# Side-chain swaps in a minibinder against a gp53-like domain-containing protein

The target was a gp53-like domain-containing protein from Escherichia coli, possibly a single domain of it.

Target sequence: MTKSFADIKNLNPQKVRFGGTMQPLVTGDSIAYVPIGAQTLIIQIGAVPYFAASSFVKTFNVPFPNALLLGLGSWDAQPGTTVNVGGYAKESMTLFKTGSPASNSCHWIAIGY

Its binding site was a largely hydrophobic surface of strands and adjoining loops, met by three helices of a 78-residue minibinder.

Starting binder: DEDFDEEMAKFMKKYDMKKIKKLFDEALKKLVKVLKKKGISKKDIKLIIKQLKAFFNDFMKAGGEDPLDVDIDELLDN

Co-folded model of the target and the binder:
Amino acid sequence: MTKSFADIKNLNPQKVRFGGTMQPLVTGDSIAYVPIGAQTLIIQIGAVPYFAASSFVKTFNVPFPNALLLGLGSWDAQPGTTVNVGGYAKESMTLFKTGSPASNSCHWIAIGY
Amino acid sequence: DEDFDEEMAKFMKKYDMKKIKKLFDEALKKLVKVLKKKGISKKDIKLIIKQLKAFFNDFMKAGGEDPLDVDIDELLDN
């Protein structure tokens, strides 16, 4: 009778088992554990609010155990303003603003293991 | 049922699904390059990207967006 967040997992029951489902974290970021053979790929997704500085260090709520493989960012409403990602570390990555300053939030994704 | 629909809407409101789709598309393309640079075999890269694309498409479907149309074989054959 009562539905819950677990019902999202039924969209692909074989993929929504433990480790393959996006889960909210305390800070509102999301994490998924995607098993691939003997390894587990970790995906983290979130948004950061506007930041005035030219860069922002995004600290992951769950550090990658082994390595950050790829970080990407995209401004929500400012197509003329780009986000580059560097400073790859297990515990963080750095979002860099380029072009005209943006006033909107930035969506980001980090993939690692 | 109203509580579930409200929680679903709240959960999905955290994401701009068009921006998320763009990030997923870029992530697949760039992850292939990263894995090649690390010496991962084409066979293993294909498995990783196939599984990840399937996961992303499940997420896109839950958010009410069309699936990614990335051609995995084209990415790998570059």

All structures were modelled, and each change's effect on binding was computed rather than measured. Every variant was made from, and compared with, the best design so far, called the parent.

## K19T and F24M

In binder helix 2, K19 hydrogen-bonded to the backbone of target W75 and lay against W75 and D76, while binder F24 covered target I45 and I109. The variant was superior by the score and became the parent. In a shifted pose, T19 met target S74 and H107, and M24 only grazed the phenylalanine's former partners. A shorter side chain and a more flexible one may have let the helix settle better, though neither could be credited alone.

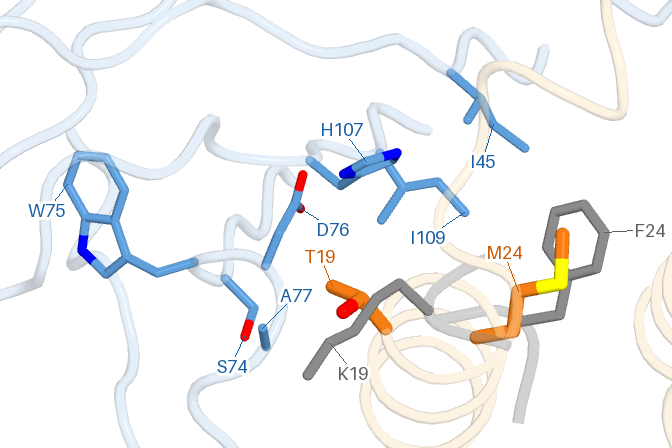
K19T and F24M, with old side chains gray, new ones orange, and target residues, including I45, S74, W75, H107 and I109, blue. In every panel, a dashed line is a polar contact in that particular model; the text goes by what most predictions agree on, which may be fewer bonds.

## A27N and Q51F

Binder A27, in helix 2, brushed target L70, L72 and I111, and Q51, in helix 3, rested on target I36. The pair was predicted to bind far worse. The binder adopted a different pose, with N27 on target L70 and F51 among target I8, V34, I36, L41 and I43. A larger, polar residue at 27 probably suited its hydrophobic surroundings poorly, although the new ring may also have displaced the binder.

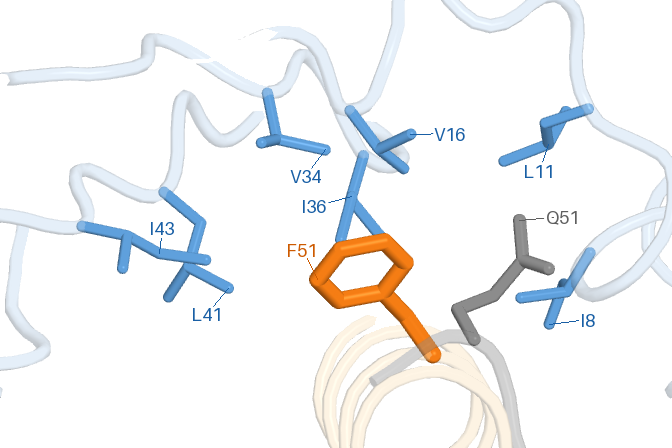
Q51F with target I8, V34, I36, L41 and I43.

## L35H and F59Y

Binder L35, in helix 2, lightly touched target L69, and F59, in helix 3, lay on target I45. The variant was far inferior by the score. Y59 retained its partner, but H35 had no stable one, and binder Y15 and V34 lost target I45 and L69, respectively. Added polarity may have disturbed packing within the binder or at the interface.

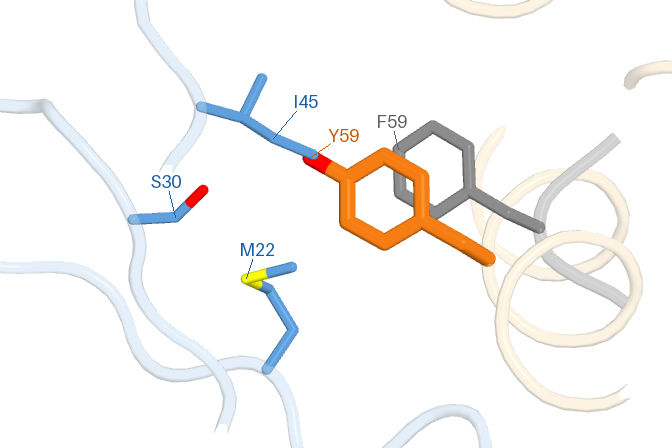
F59Y with target M22, S30 and I45.

## F4L and E7G

In binder helix 1, F4 touched target R17, while E7 had no persistent partner. The swaps were predicted to be harmless, but were not kept. Neither new residue held a target contact, suggesting that this end of the helix contributed little.

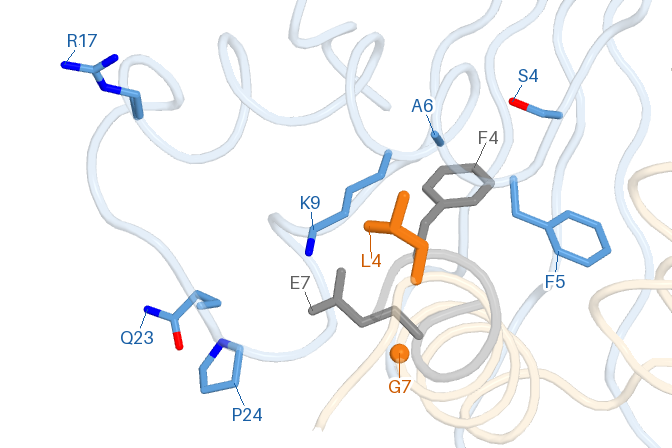
F4L and E7G with target F5, R17, Q23 and P24.

## F11H and L47V

Binder F11, in helix 1, lay across target G28, D29 and S30, and L47, in helix 3, met target I36. Predicted binding was essentially unchanged, and the parent stayed. H11 touched target P24 and G28, V47 scarcely reached target I36, and binder Y15 gained a hydrogen bond to the backbone of target S30. Small gains and losses may have cancelled.

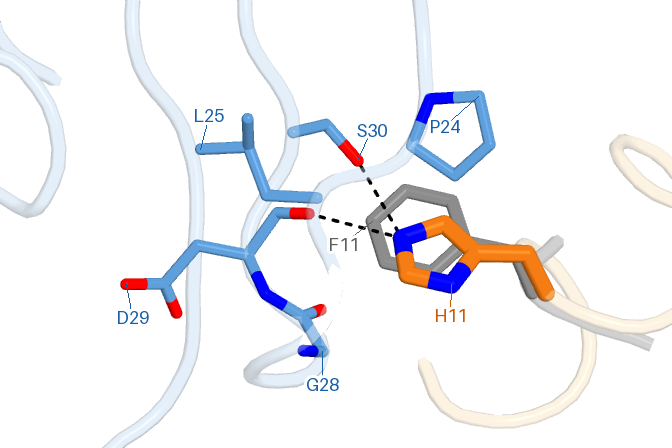
F11H with target P24, G28, D29 and S30.

## F4L and Q51R

These swaps replaced binder F4, beside target R17, and binder Q51, beside target I36. The variant was about level by the score and was set aside. L4 now reached target T21, while R51 stayed on target I36, plausibly because arginine, like glutamine, offers an aliphatic stem beneath a polar tip.

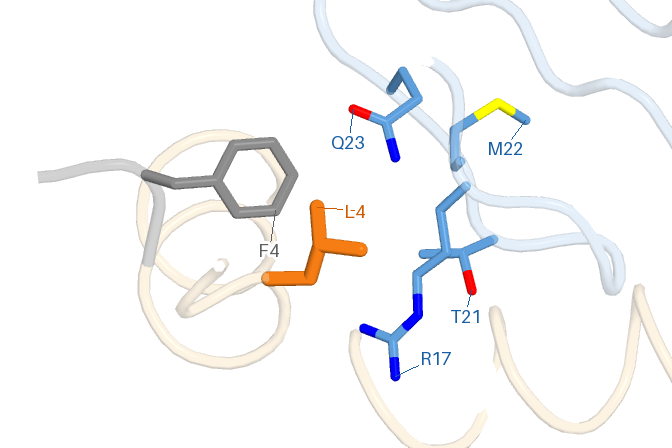
F4L with target R17, T21, M22 and Q23, the old binder overlaid on the new pose.

## F11V and A54S

Binder F11 covered target G28, D29 and S30, whereas A54, in helix 3, made no lasting contact. The pair was predicted to be helpful and was carried forward in the new parent. V11 sat on target P24, and S54 remained without a partner. Binder M8 gained target M22, and binder Y15 traded a hydrogen bond with the target backbone at I45 for one at S30. Removing the ring may have made room for these neighbours, although a contribution from serine could not be excluded.

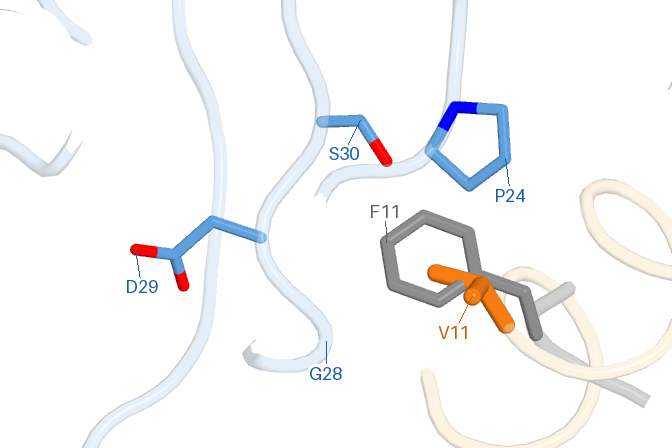
F11V with target P24, G28, D29 and S30.

## L31Q and L52Q

Binder L31, in helix 2, contacted target L69, and L52, in helix 3, contacted target I43. The swaps were predicted to be very harmful. No reliable pose emerged, so new contacts could not be assigned. Two amides in place of leucines probably weakened the hydrophobic interface, the binder's core, or both.

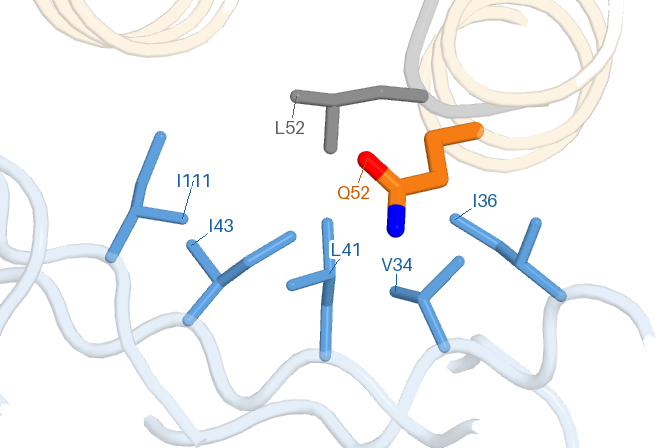
L52Q overlaid on the parent's pose, with target V34, L41, I43 and I111.

## D5W and Q51F

Binder D5, in helix 1, had no regular partner, while binder Q51 lay against target I36. The variant was predicted to bind worse. W5 found no partner either, and F51 turned to target L11, P13 and V16, while binder Y15 lost its bond to the backbone of target S30. Both variants carrying F51 thus fared poorly, hinting that the ring drew the binder out of position, though it was never tested alone.

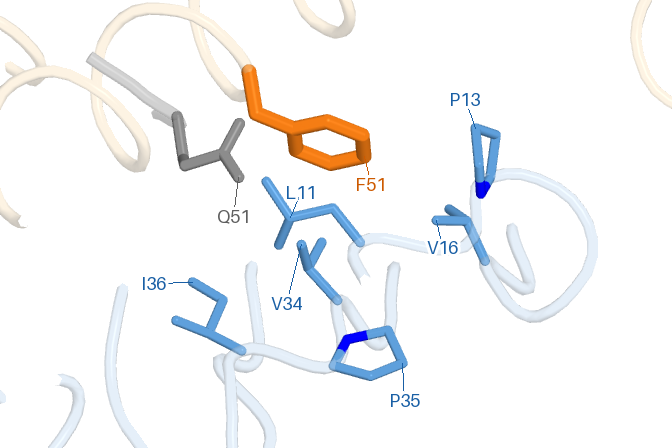
Q51F with target L11, P13, V16 and I36.

## D1T and Y15L

The binder's terminal D1 made no stable contact. Its loop residue Y15 hydrogen-bonded to target S30 and the backbones of G28 and S30, and lay against target I45, G46 and H107. The variant was inferior by the score. T1 remained free, and L15 kept only target G46 and H107. Losing the tyrosine's hydrogen bonds and reach was the likeliest cause.

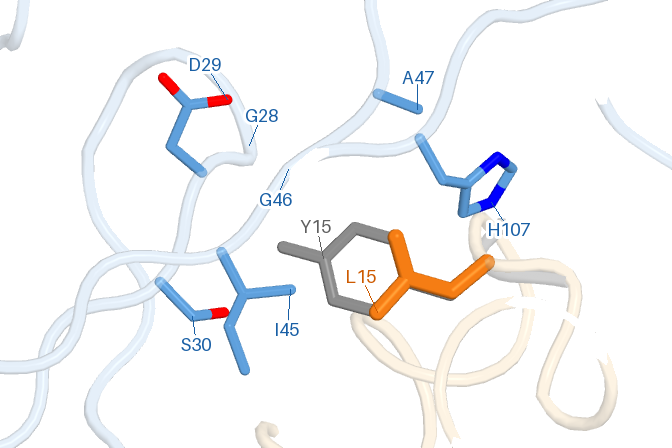
Y15L with target G28, S30, I45, G46 and H107.

## D3E and F59W

Binder D3, in helix 1, did not engage the target, and binder F59 touched target M22 and I45. The swaps were predicted to be harmless, and the parent was retained. E3 stayed free, while W59 hydrogen-bonded to the backbone of target G20 and spread over G20, M22, A32, V34 and I43. This patch apparently accommodated a larger ring, but the extra contacts brought no clear benefit.

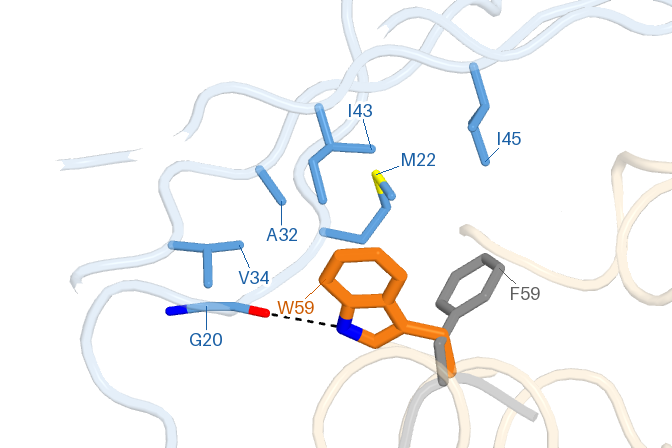
F59W with target G20, M22, A32, V34 and I43.

## D16R and L52Y

Binder loop residue D16 lay against the like-charged target D76 and bonded through its backbone to target H107; binder L52 touched target I43. The variant was predicted to bind far worse. The pose shifted, with R16 on target V26 and H107 and Y52 still on target I43, and binder Y15 lost its bond to target G28. Any relief of charge repulsion was perhaps outweighed by a disturbed loop or crowding at 52.

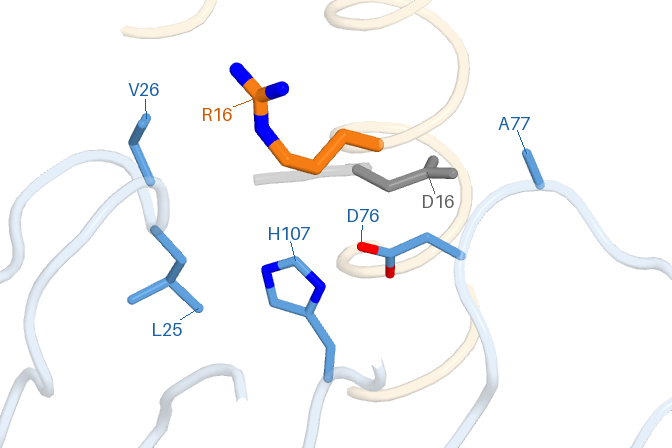
D16R with target V26, D76 and H107.

## L31Y and Q51S

In the parent, L31 rested on target L69 and Q51 on target I36. Replacing both was predicted to be harmful. Y31 moved to target L41, S51 made only glancing contacts, and binder K38, L47 and L52 lost their partners. The bulky tyrosine, the short serine or both may have unsettled helices 2 and 3.

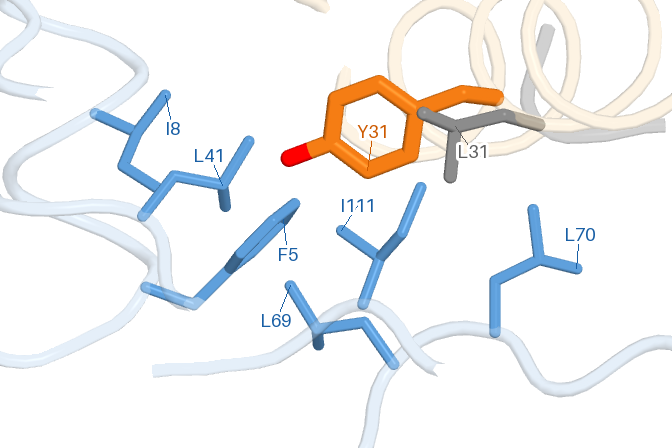
L31Y with target L41, L69, L70 and I111.

## I48F and F55L

In binder helix 3, I48 touched target I36, and F55 spanned target G20, T21, M22, A32, V34 and I43. The variant was inferior by the score. F48 added target L41, but L55 no longer reached target T21, V34 or I43. Leucine probably underfilled this broad patch, although the bulk at 48 could also have mattered.

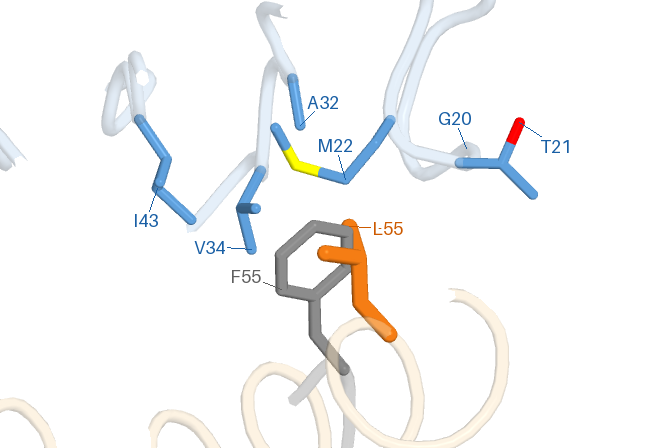
F55L with target G20, T21, M22, A32, V34 and I43.

## D3E and Y15F

Binder D3 had no partner, whereas binder Y15 hydrogen-bonded to target G28 and S30. The variant was predicted to bind worse. E3 remained free, and F15 lay against target S30, I45, G46 and H107 without those bonds. Since D3E had already appeared in a neutral variant, the missing hydroxyl was the probable cause, in agreement with the leucine swap at 15.

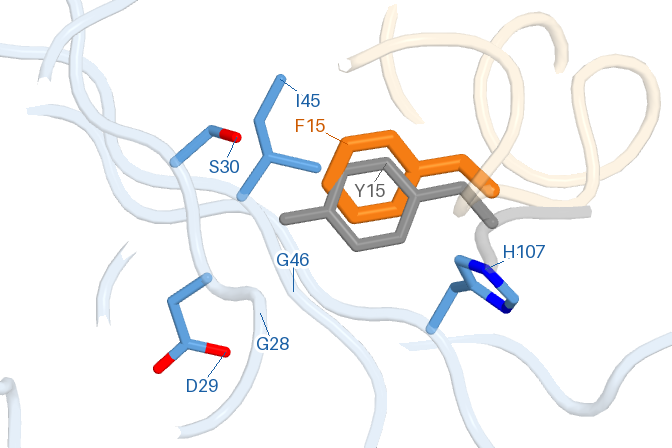
Y15F with target G28, S30, I45, G46 and H107.

## I20E and K38E

In binder helix 2, I20 lay on target H107 and K38 on target L69. The swaps were predicted to be strongly harmful. E20 hydrogen-bonded to target H107, but E38 lost contact, the pose shifted, and binder M8 left target M22 and Q23. The new bond may not have repaid the cost of stripping water from a carboxylate.

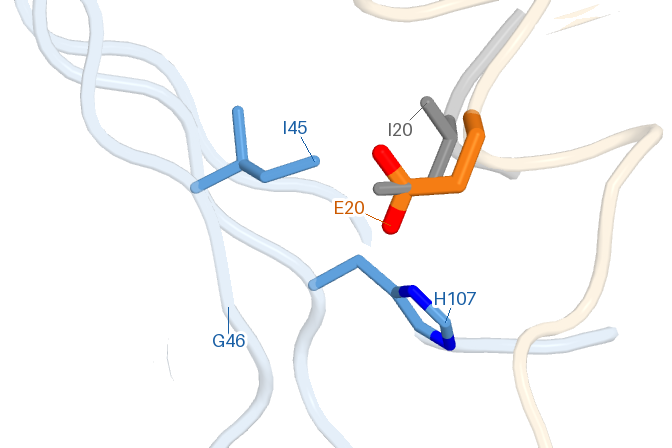
I20E with target I45, G46 and H107.

## K38Q and L52M

Binder K38 contacted target L69, and binder L52 target I43. This pair was inferior by the score. M52 kept its partner and added target I111, but Q38 only skimmed target L69, which binder L31 also lost. Looser packing at that edge, or a poorer fit of methionine, may have been responsible.

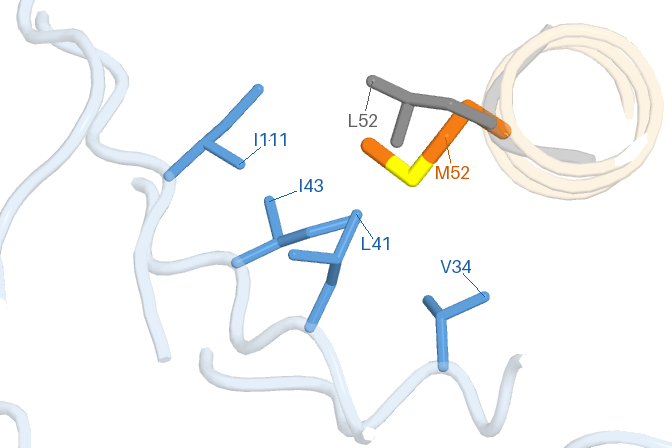
L52M with target V34, L41, I43 and I111.

## E7K and I48L

Binder E7 grazed target P24, and binder I48 sat on target I36. The variant was predicted to bind worse. Both new residues kept these contacts, which therefore did not explain the result. Binder L47 and Q51 did lose target I36, so altered branching at 48 may have nudged helix 3.

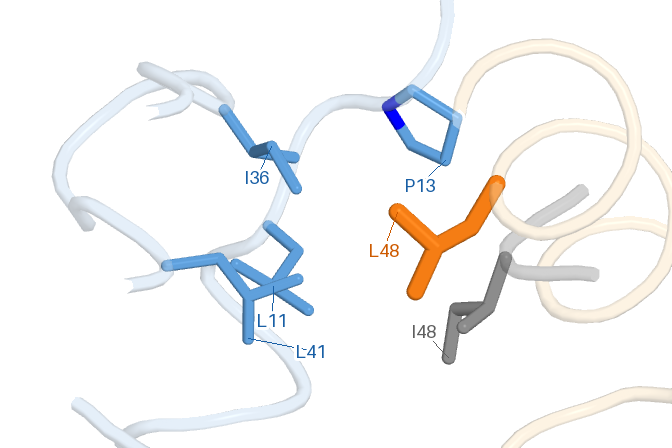
I48L with target L11, P13, I36 and L41.

## The design with K19T, F24M, F11V and A54S

The best design carried these four swaps and was predicted to bind far better than the starting binder, with a confidently modelled interface.

Final binder: DEDFDEEMAKVMKKYDMKTIKKLMDEALKKLVKVLKKKGISKKDIKLIIKQLKSFFNDFMKAGGEDPLDVDIDELLDN

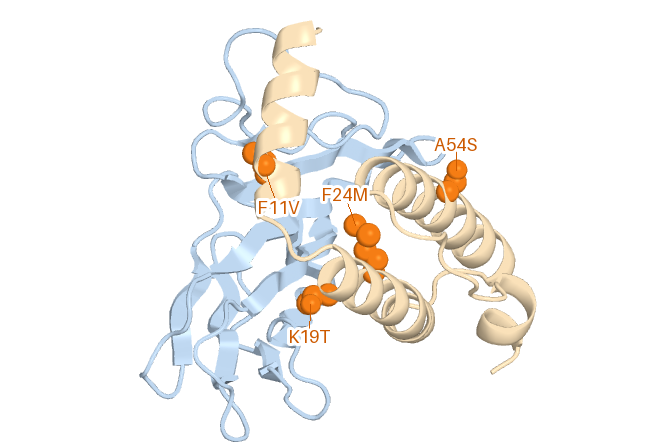
The final complex, with the target pale blue, the binder pale orange and the swapped side chains as orange spheres.

The predictions favored a broad hydrophobic binder face. In helix 3, aromatic F55, F56 and F59 covered the region around target M22, V34, I43, I45 and I109, with tryptophan tolerated at 59. Aliphatic I48 and L52 suited target I36 and I43. In helix 2, I20 and L23 met target H107, while L31 and the long K38 side chain met target L69.

In the binder's loop, the models preferred tyrosine at 15, its ring against the target and its hydroxyl available to bond with target G28 and S30. Nearby, they favored compact residues at binder positions 11 and 19 and methionine at 24, whereas the start of helix 1 appeared more permissive.

With the caution that every swap was tested in a pair, the predictions argued against added polarity at binder positions 20, 27, 31, 35 and 52, arginine at 16, phenylalanine at 51, tyrosine at 59, and a smaller residue at 55. Even conservative swaps at 48 and 52 accompanied worse predicted binding, and new contacts seldom helped when established ones were lost.